# Designing an antibody Fv against the GfsR LuxR-type domain

The target is the LuxR-type helix-turn-helix domain of GfsR, a probable transcriptional regulator from Streptomyces halstedii.

Target sequence (residues written without a prefix): DSSPSLALSPQEREIMTRLASGLSVREIAVEMRLAEKTVRNYLSHIYGKLGVRSRSQALLRWLGHP

Starting Fv (heavy chain H: and light chain L:, each numbered sequentially): VH: QVQLVQSGSELKKPGASVRISCKASGYTFTSYLINWVRQAPGQGLEWMGWIDTGTGKPTYAQAFTGRFVFSLDTSVNTAYLQINSLEAGDTAVYYCARALDSFTLALAYWGQGTLVTVSS VL: QSALTQPPSASGSPGQSVTISCTGTSSDLSGYGDVSWYQQHPGSAPKLIIYENSERPSGVPDRFSGSKSGNTASLTVSGLQAEDEADYYCSSRFTALILVFGGGTKLTVL

Co-folded model of the target and the binder:
């Protein structure tokens, strides 16, 4: 499936779920037991997969808002 | 340096239309949403919605789903707010705003505001 | 439109600390996203002073601090100065996409 949301790995989907619930990078890092740098790296990869460059655009893609 | 520069104040009669511009500079325009925020005289801030500068698709807060139209001209890095069928209650300062960076949603960059006065 | 409640006013003397609260209108502030705070002087655009509950943008002095606990976010302004007299707004997301502002708090420095 070539849908942007379906191209995400399970870990990337967990990050997006938390981002969509309103957590900051720091809060996501704490909940997932990851470094903040690691979360930012995941987000950068997610943005690439979704064809966007910012959190708000990523959220729009993730939530199905074309 | 990120900058949002808005068009000048407007004096309009009820029933007219107005279009406010918000010209962006210092960043890749299509990478960030442009938010619109209204502030009536002596009142608080009211989020009106945003436009996705990458797709051109607007999202409006419930109260603003009628006479308010967001649009873009990406060739000149400019977002627009048009208000149709102006009413006295539309008198307000209108701001455009952009998120701080690619990891946050907080609105760090604001235009200087455009006062629209609707008076008969 | 506001689901975020702020006191309409607050005051303090120079050098003191003042805390402004921002409370969700339901027990479900956990359904809101990160809280941001904005300072607005008369005639000027709002200025972001706190984001992600407690982070300061570059250039904002560390006497401005923010926190969030349960259903309430707080902005504390320590070492009050005359120029801190302004309106202060909290904001958050009602859902992942909907931005909401509190009603605002007018801070007076005595």
């Amino acid at each position: 499936d070539s849908s942007p949301s379906l191209a995400l790995s399970p870990q990337e989907r967990e990050i997006m779920t938390r981002l969509a619930s309103g957590l900051s990078v720091r809060e996501i890092a704490v909940e997932m037991r990851l470094a903040e740098k690691t979360v930012r790296n995941y987000l950068s990869h997610i943005y690439g997969k979704l064809g966007v460059r910012s959190r708000s655009q990523a959220l729009l893609r993730w939530l199905g808002h074309p | 340096q990120v900058q949002l520069v808005q068009s000048g104040s407007e004096l309009k009669k009820p029933g007219a239309s107005v279009r406010i511009s918000c010209k962006a500079s210092g960043y890749t325009f299509t990478s960030y949403l442009i938010n619109w925020v209204r502030q009536a005289p002596g009142q608080g801030l009211e989020w009106m919605g945003w436009i996705d500068t990458g797709t051109g698709k607007p999202t409006y807060a419930q109260a603003f789903t009628g006479r308010f139209v967001f649009s873009l001209d990406t060739s000149v890095n400019t977002a627009y707010l048009q208000i149709n069928s102006l009413e006295a209650g539309d008198t307000a300062v209108y701001y455009c705003a952009r998120a701080l960076d690619s990891f946050t949603l907080a609105l760090a960059y604001w235009g200087q505001g455009t006062l629209v006065t609707v008076s008969s | 439109q506001s689901a975020l409640t702020q006191p309409p006013s607050a005051s303090g003397s120079p050098g003191q600390s003042v805390t402004i609260s921002c409370t969700g209108t339901s027990s479900d502030l956990s359904g809101y996203g990160d809280v941001s705070w904005y300072q607005q002087h008369p005639g000027s655009a709002p200025k972001l002073i706190i984001y992600e509950n407690s982070e300061r943008p570059s250039g904002v002095p560390d006497r401005f601090s923010g926190s969030k606990s349960g259903n309430t976010a707080s902005l504390t302004v320590s070492g009050l100065q005359a120029e801190d007299e302004a309106d202060y707004y909290c904001s958050s997301r009602f859902t992942a996409l909907i931005l909401v502002f509190g009603g605002g708090t007018k801070l007076t420095v005595l």

Every structure and binding outcome described here was computed, not measured.

## 1. H:D52→P, H:S102→T and L:D34→Y

With H:D52→P, H:S102→T and L:D34→Y, predicted affinity fell below that of the template, the best design so far and here the starting Fv. In CDR-H2, H:D52 had hydrogen-bonded to Q57, touched L60 and formed a salt bridge with R61. In CDR-H3, H:S102 had made backbone hydrogen bonds to Y47 and R55, while L:D34 in CDR-L1 had bonded to G22 and S24. The variant could not be placed reliably on the target, so the responsible edit was unclear.

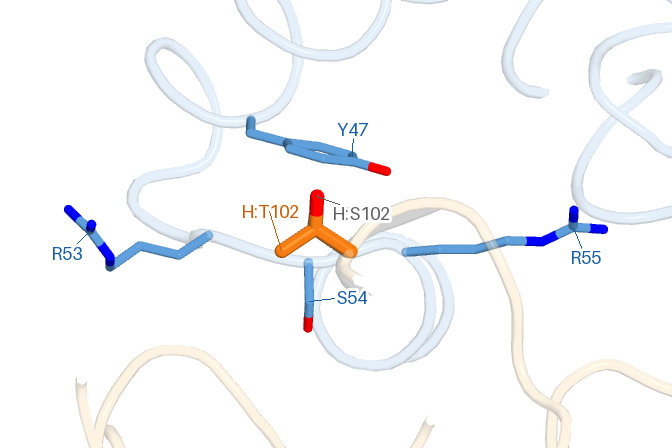
H:S102→T near Y47, R53, S54 and R55, with the old side chain gray, the new one orange and target residues blue. Each close-up shows one of several predicted models, with close polar atoms joined by dashes; only those that persist from model to model count as bonds in the text.

## 2. H:Y32→F

The H:Y32→F variant was predicted to be a stronger binder and became the template. Both rings lay against S54 from CDR-H1, and H:S102 gained a hydrogen bond to the backbone of R53. Removing the hydroxyl may have let the neighboring loops settle more closely against this stretch of the target.

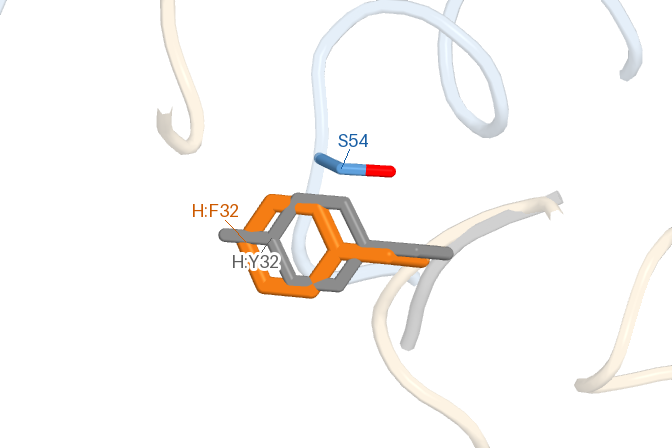
H:Y32→F beside S54.

## 3. H:W50→V, H:G54→P and L:Y32→L

The predicted consequence of H:W50→V, H:G54→P and L:Y32→L was greatly weakened binding. H:W50 in CDR-H2 had rested on L60, H:G54 had grazed Q57, and L:Y32 had made no consistent contact. No dependable binding mode emerged. Valine offers far less surface than tryptophan, and proline restricts a backbone that glycine leaves flexible, so either could have contributed.

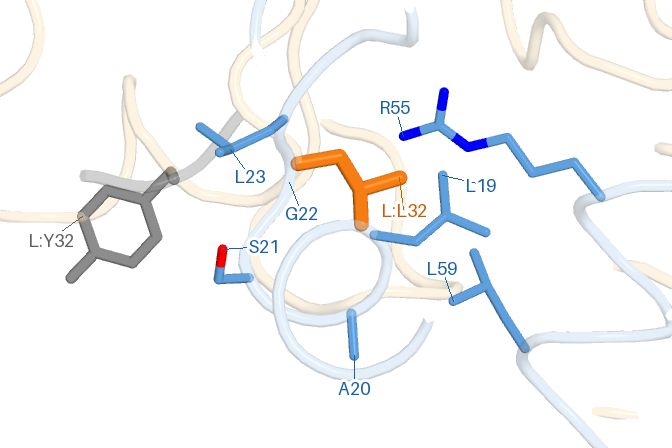
L:Y32→L, with the variant overlaid on the earlier design's pose, near target residues L19 to L23, R55 and L59.

## 4. H:D52→M and H:S102→E

With H:D52→M and H:S102→E, predicted engagement with the target faded sharply. Again the complex could not be modelled with confidence. Methionine could not reproduce the carboxylate's hydrogen bond to Q57, and glutamate brought length and charge to a spot where serine had nestled among Y47, R53 and R55. The two effects could not be separated.

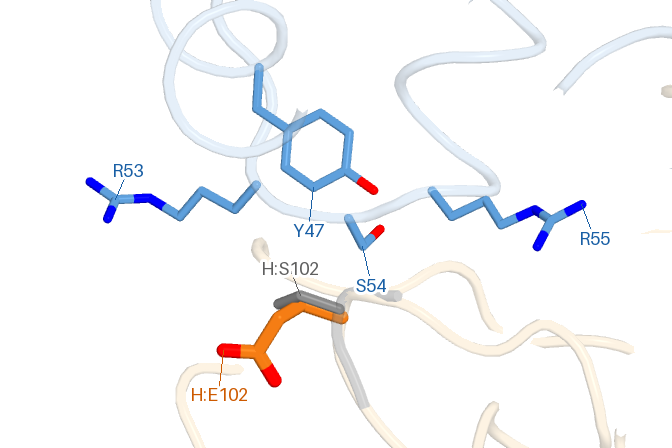
H:S102→E near Y47, R53, S54 and R55.

## 5. H:K57→F and L:D34→S

Predicted affinity for the H:K57→F, L:D34→S variant went up, and both edits were carried forward. Phenylalanine kept the CDR-H2 contact with P66, and aromatic rings generally pair well with proline. L:D34 had touched S24 but sat close to the similarly charged E27. Serine only brushed G22 and presumably relieved that repulsion. Elsewhere, L:E55 regained a salt bridge with R26, while H:T59 lost a hydrogen bond to H65. Neither edit could be credited alone.

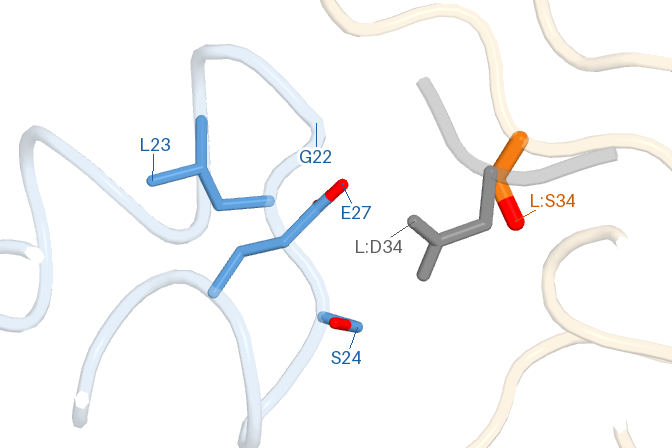
L:D34→S near G22, L23, S24 and E27.

## 6. H:T28→W, H:F57→L and L:L97→N

The H:T28→W, H:F57→L, L:L97→N variant was modelled as a much weaker binder. H:T28 lost its marginal contact with R53, and leucine at H:57 still reached P66. The clearest change was in CDR-L3, where L:L97 had lain against L63 and H65 and asparagine scarcely reached either. Putting a polar amide beside L63 was a plausible cause, although it was not tested alone.

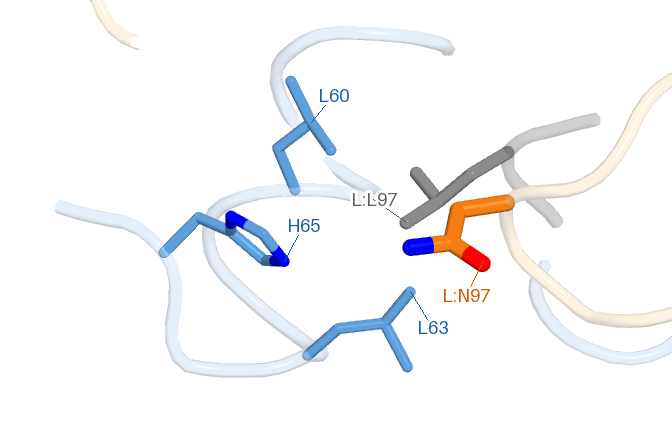
L:L97→N near L60, L63 and H65.

## 7. L:E55→D

The computed consequence of L:E55→D was preserved binding, and the template was kept. The shorter acid still formed the salt bridge from CDR-L2 to R26, suggesting that a flexible arginine could accommodate either length.

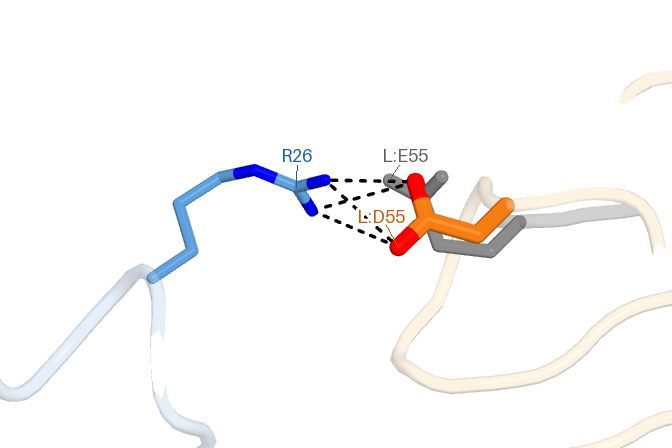
L:E55→D beside R26.

## 8. H:T53→N and L:E55→D

With H:T53→N and L:E55→D, engagement with the target was expected to remain steady. The R26 salt bridge survived, while H:53 in CDR-H2 lost a faint contact with Q57. New contacts from H:L33 to Q57 and from H:F57 to H65 brought no net benefit, and neither edit was retained.

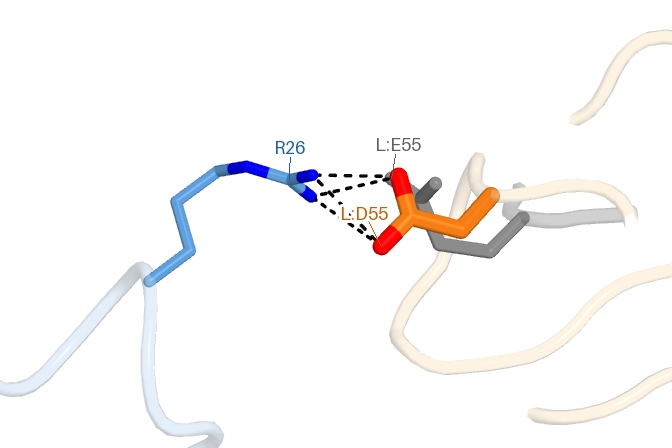
L:E55→D with its target neighbor R26.

## 9. H:F57→I

Predicted affinity for the H:F57→I variant stayed about the same. Isoleucine met P66 as phenylalanine had, so this contact apparently did not require an aromatic ring. The template kept phenylalanine.

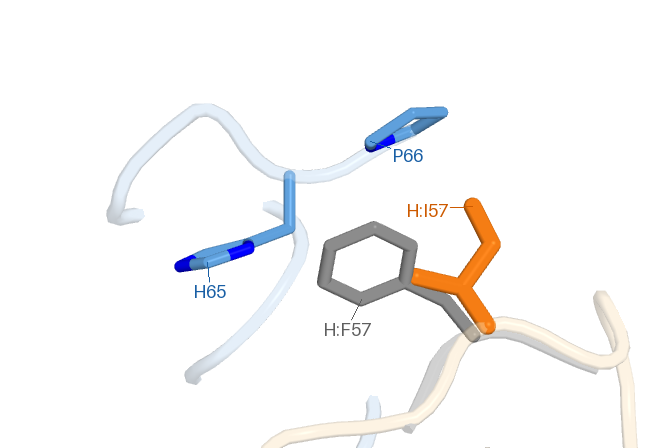
H:F57→I near H65 and P66.

## 10. H:F32→W

The H:F32→W variant was predicted to be a far weaker binder than the template. Tryptophan still touched S54, and the only contact lost was between L:L97 and H65, which hardly explained so large a drop. Since phenylalanine also outperformed tyrosine, the site may have had little room for a larger or more polar ring.

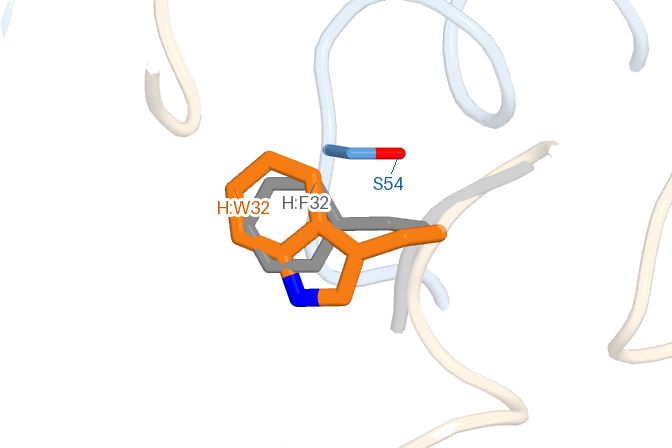
H:F32→W beside S54.

## 11. H:F103→N and L:R93→Q

The modelled consequence of H:F103→N and L:R93→Q was severely weakened binding. From CDR-H3, H:F103 had lain against the helical residues R40 and L43. Asparagine kept the backbone hydrogen bond to R55 but shifted to touch V25 and bond with Y47, and H:S102 lost its bond to R53. Glutamine at L:93 reached G22, where arginine had made no lasting contact. This and other new contacts apparently failed to compensate for the missing ring, though the light-chain edit may also have contributed.

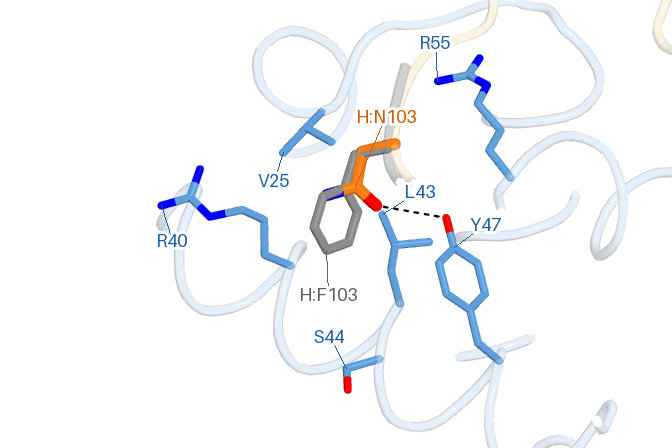
H:F103→N near V25, R40, L43, Y47 and R55.

## 12. H:W50→L and H:T104→D

With H:W50→L and H:T104→D, computed engagement with the target faded steeply. Leucine did not maintain the tryptophan's contact with L60, and aspartate in CDR-H3 lost the threonine's slight touch on R55. Together with trial 3, this suggested that H:50 needed a large side chain to reach L60, although both trials included other edits.

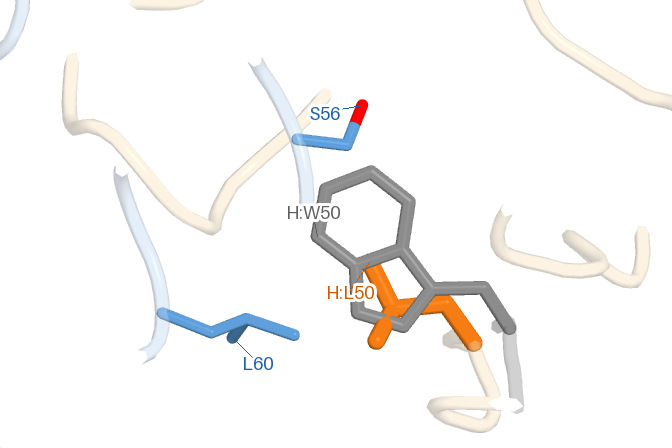
H:W50→L near S56 and L60.

## 13. H:S102→N, H:L105→I and L:Y32→F

Predicted affinity for the H:S102→N, H:L105→I, L:Y32→F variant was essentially unchanged, and the template stood. Asparagine preserved the backbone bonds to Y47 and R55 and leaned on Y47 and S54, but lost the bond to R53. Isoleucine at H:105 kept R55 while losing S56 and L59. L:Y32, which in this template touched L23 and hydrogen-bonded to E31, lost both as phenylalanine. These contacts were either dispensable or offset by the asparagine's new ones.

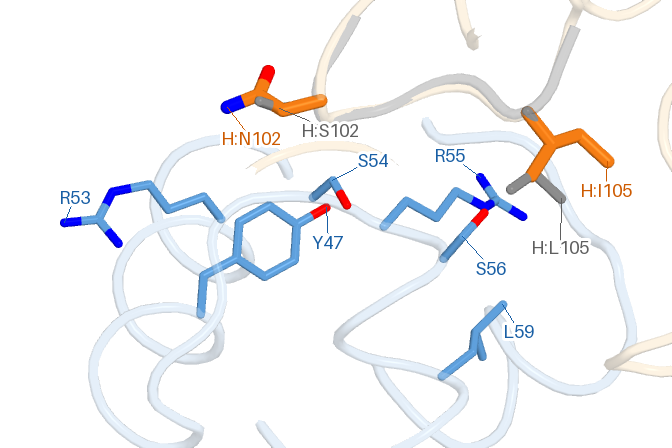
H:S102→N and H:L105→I near Y47, target residues R53 to S56, and L59.

## 14. H:G54→R, L:Y32→K and L:A96→P

The H:G54→R, L:Y32→K, L:A96→P variant was computed to be a stronger binder and became the template. Arginine extended from CDR-H2 to V52 and hydrogen-bonded to the backbone of P66, despite approaching the positive R61. Proline in CDR-L3 turned glancing contacts with A20 and L63 into firmer ones and may have stiffened the loop. Lysine kept L23 but lost the bond to E31. Meanwhile, H:F57 moved from P66 to H65, which L:L97 released. The arginine and proline were plausible contributors, but neither was isolated.

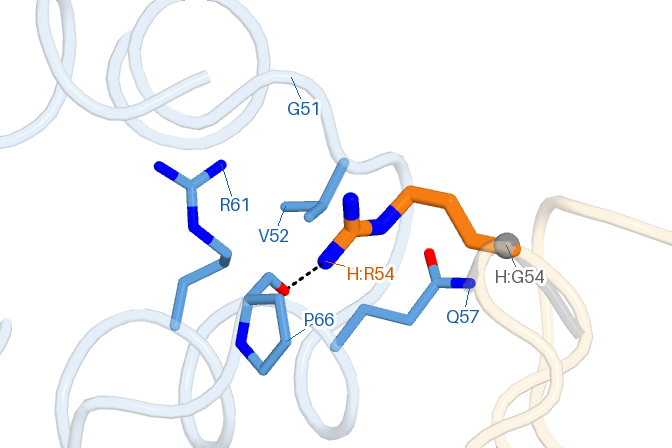
H:G54→R near V52, Q57, R61 and P66.

## 15. H:F103→N

The predicted consequence of H:F103→N alone was weakened binding. Asparagine again exchanged R40 and L43 for V25 and a hydrogen bond to Y47. Its backbone bond to R55 also disappeared, as did the bond from H:S102 to R53. This supported the reading of trial 11: the ring probably supplied hydrophobic contact and helped position CDR-H3.

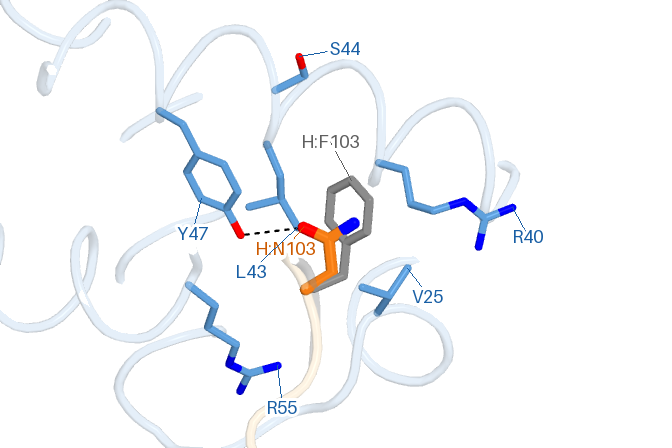
H:F103→N among V25, R40, L43, S44, Y47 and R55.

## 16. H:S31→L

With H:S31→L, engagement with the target was predicted to fade. This CDR-H1 position kept both its contact with R53 and its backbone hydrogen bond to S54, so the contacts did not explain the decline. A small polar residue may simply have suited these polar surroundings better.

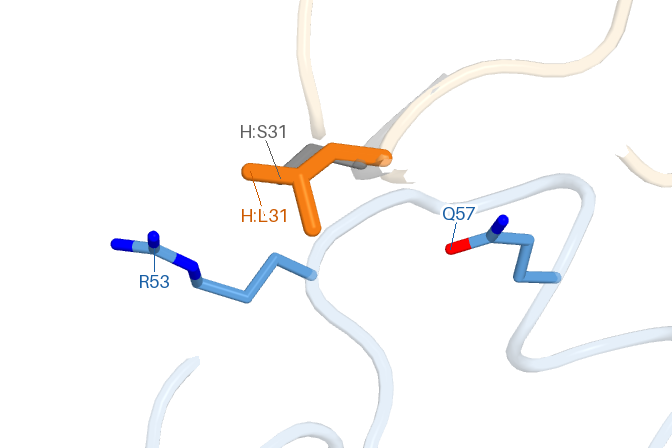
H:S31→L near R53 and Q57.

## 17. H:T104→R

Predicted affinity for the H:T104→R variant held about level, and the edit was not kept. Arginine gave up the light touch on R55, and H:W50 lost a contact with S56. The threonine's contact thus seemed expendable, which pointed toward H:W50→L in trial 12, although aspartate at H:104 could have carried its own cost.

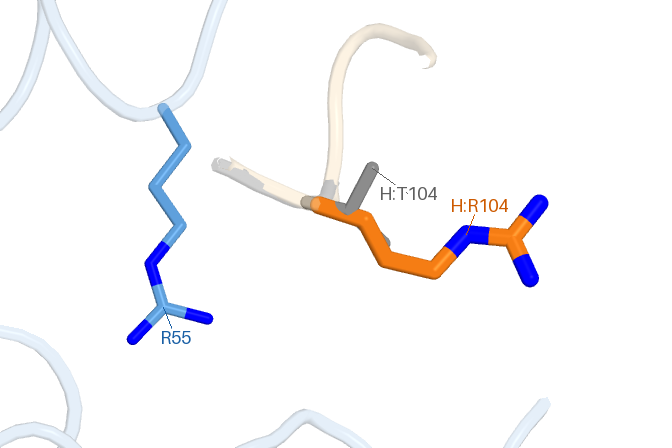
H:T104→R beside R55.

## 18. L:T95→A

The L:T95→A variant was predicted to be a stronger binder and became the template. Neither residue consistently touched the target, so the effect was probably indirect, through the shape of CDR-L3. Nearby L:L97 left L63 and gained S56 and L59, while H:L33 lost L60 and H:W50 lost S56.

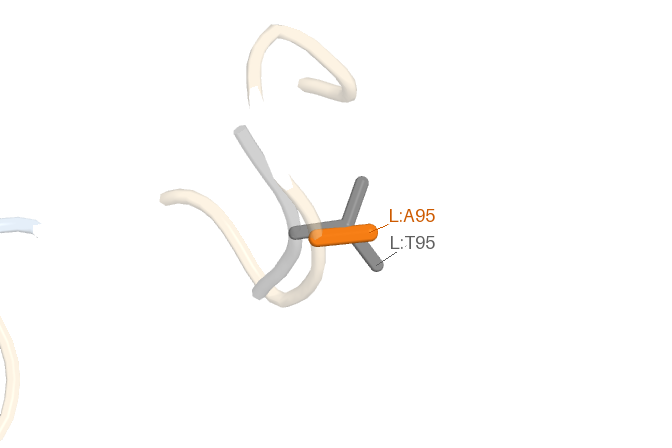
L:T95→A, with no target residue close enough to be drawn.

## The resulting design

The best design came from trial 18 and carried H:Y32→F, H:G54→R, H:K57→F, L:Y32→K, L:D34→S, L:T95→A and L:A96→P. Its interface was modelled with confidence, and it was predicted to bind far better than the starting Fv.

Final sequence: VH: QVQLVQSGSELKKPGASVRISCKASGYTFTSFLINWVRQAPGQGLEWMGWIDTRTGFPTYAQAFTGRFVFSLDTSVNTAYLQINSLEAGDTAVYYCARALDSFTLALAYWGQGTLVTVSS VL: QSALTQPPSASGSPGQSVTISCTGTSSDLSGKGSVSWYQQHPGSAPKLIIYENSERPSGVPDRFSGSKSGNTASLTVSGLQAEDEADYYCSSRFAPLILVFGGGTKLTVL

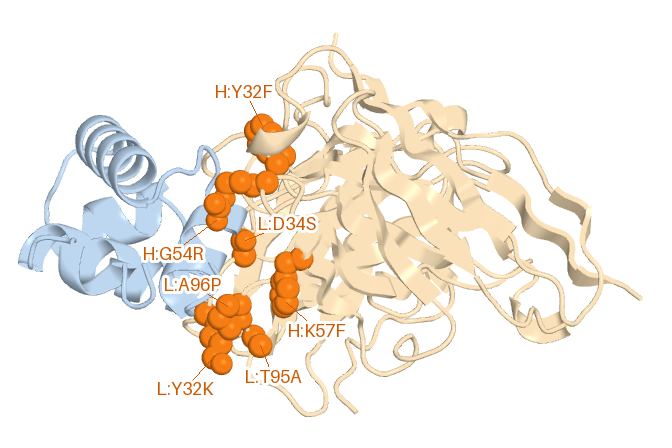
The whole final complex, with the target pale blue, the binder pale orange and side chains that differ from the start as orange spheres.

## What the target wants from a binder

The predictions favored a binder that hydrogen-bonded along the R53 to Q57 stretch and covered the neighboring helices with hydrophobic side chains. Much of the bonding came from the backbone at H:30, H:31, H:102 and H:103, supplemented by H:D52 at Q57. Serine suited H:31 and H:102, and asparagine was tolerated at H:102 in one combination.

The best-supported side-chain preferences were phenylalanine at H:32, against S54, and at H:103, against R40 and L43. Evidence from combined edits also favored tryptophan at H:50 over L60 and leucine at L:97, which ended beside S56, L59 and L60.

Around this core, the predictions accepted either acid at L:55 opposite R26, and phenylalanine or isoleucine at H:57. They favored alanine at L:95 and, as parts of combined edits, serine at L:34, arginine at H:54 and proline at L:96.

They argued against tryptophan at H:32, leucine at H:31 and asparagine at H:103. Less certainly, they discouraged shrinking H:W50, replacing H:D52 with a nonpolar residue, making L:97 polar or placing an acid near E27.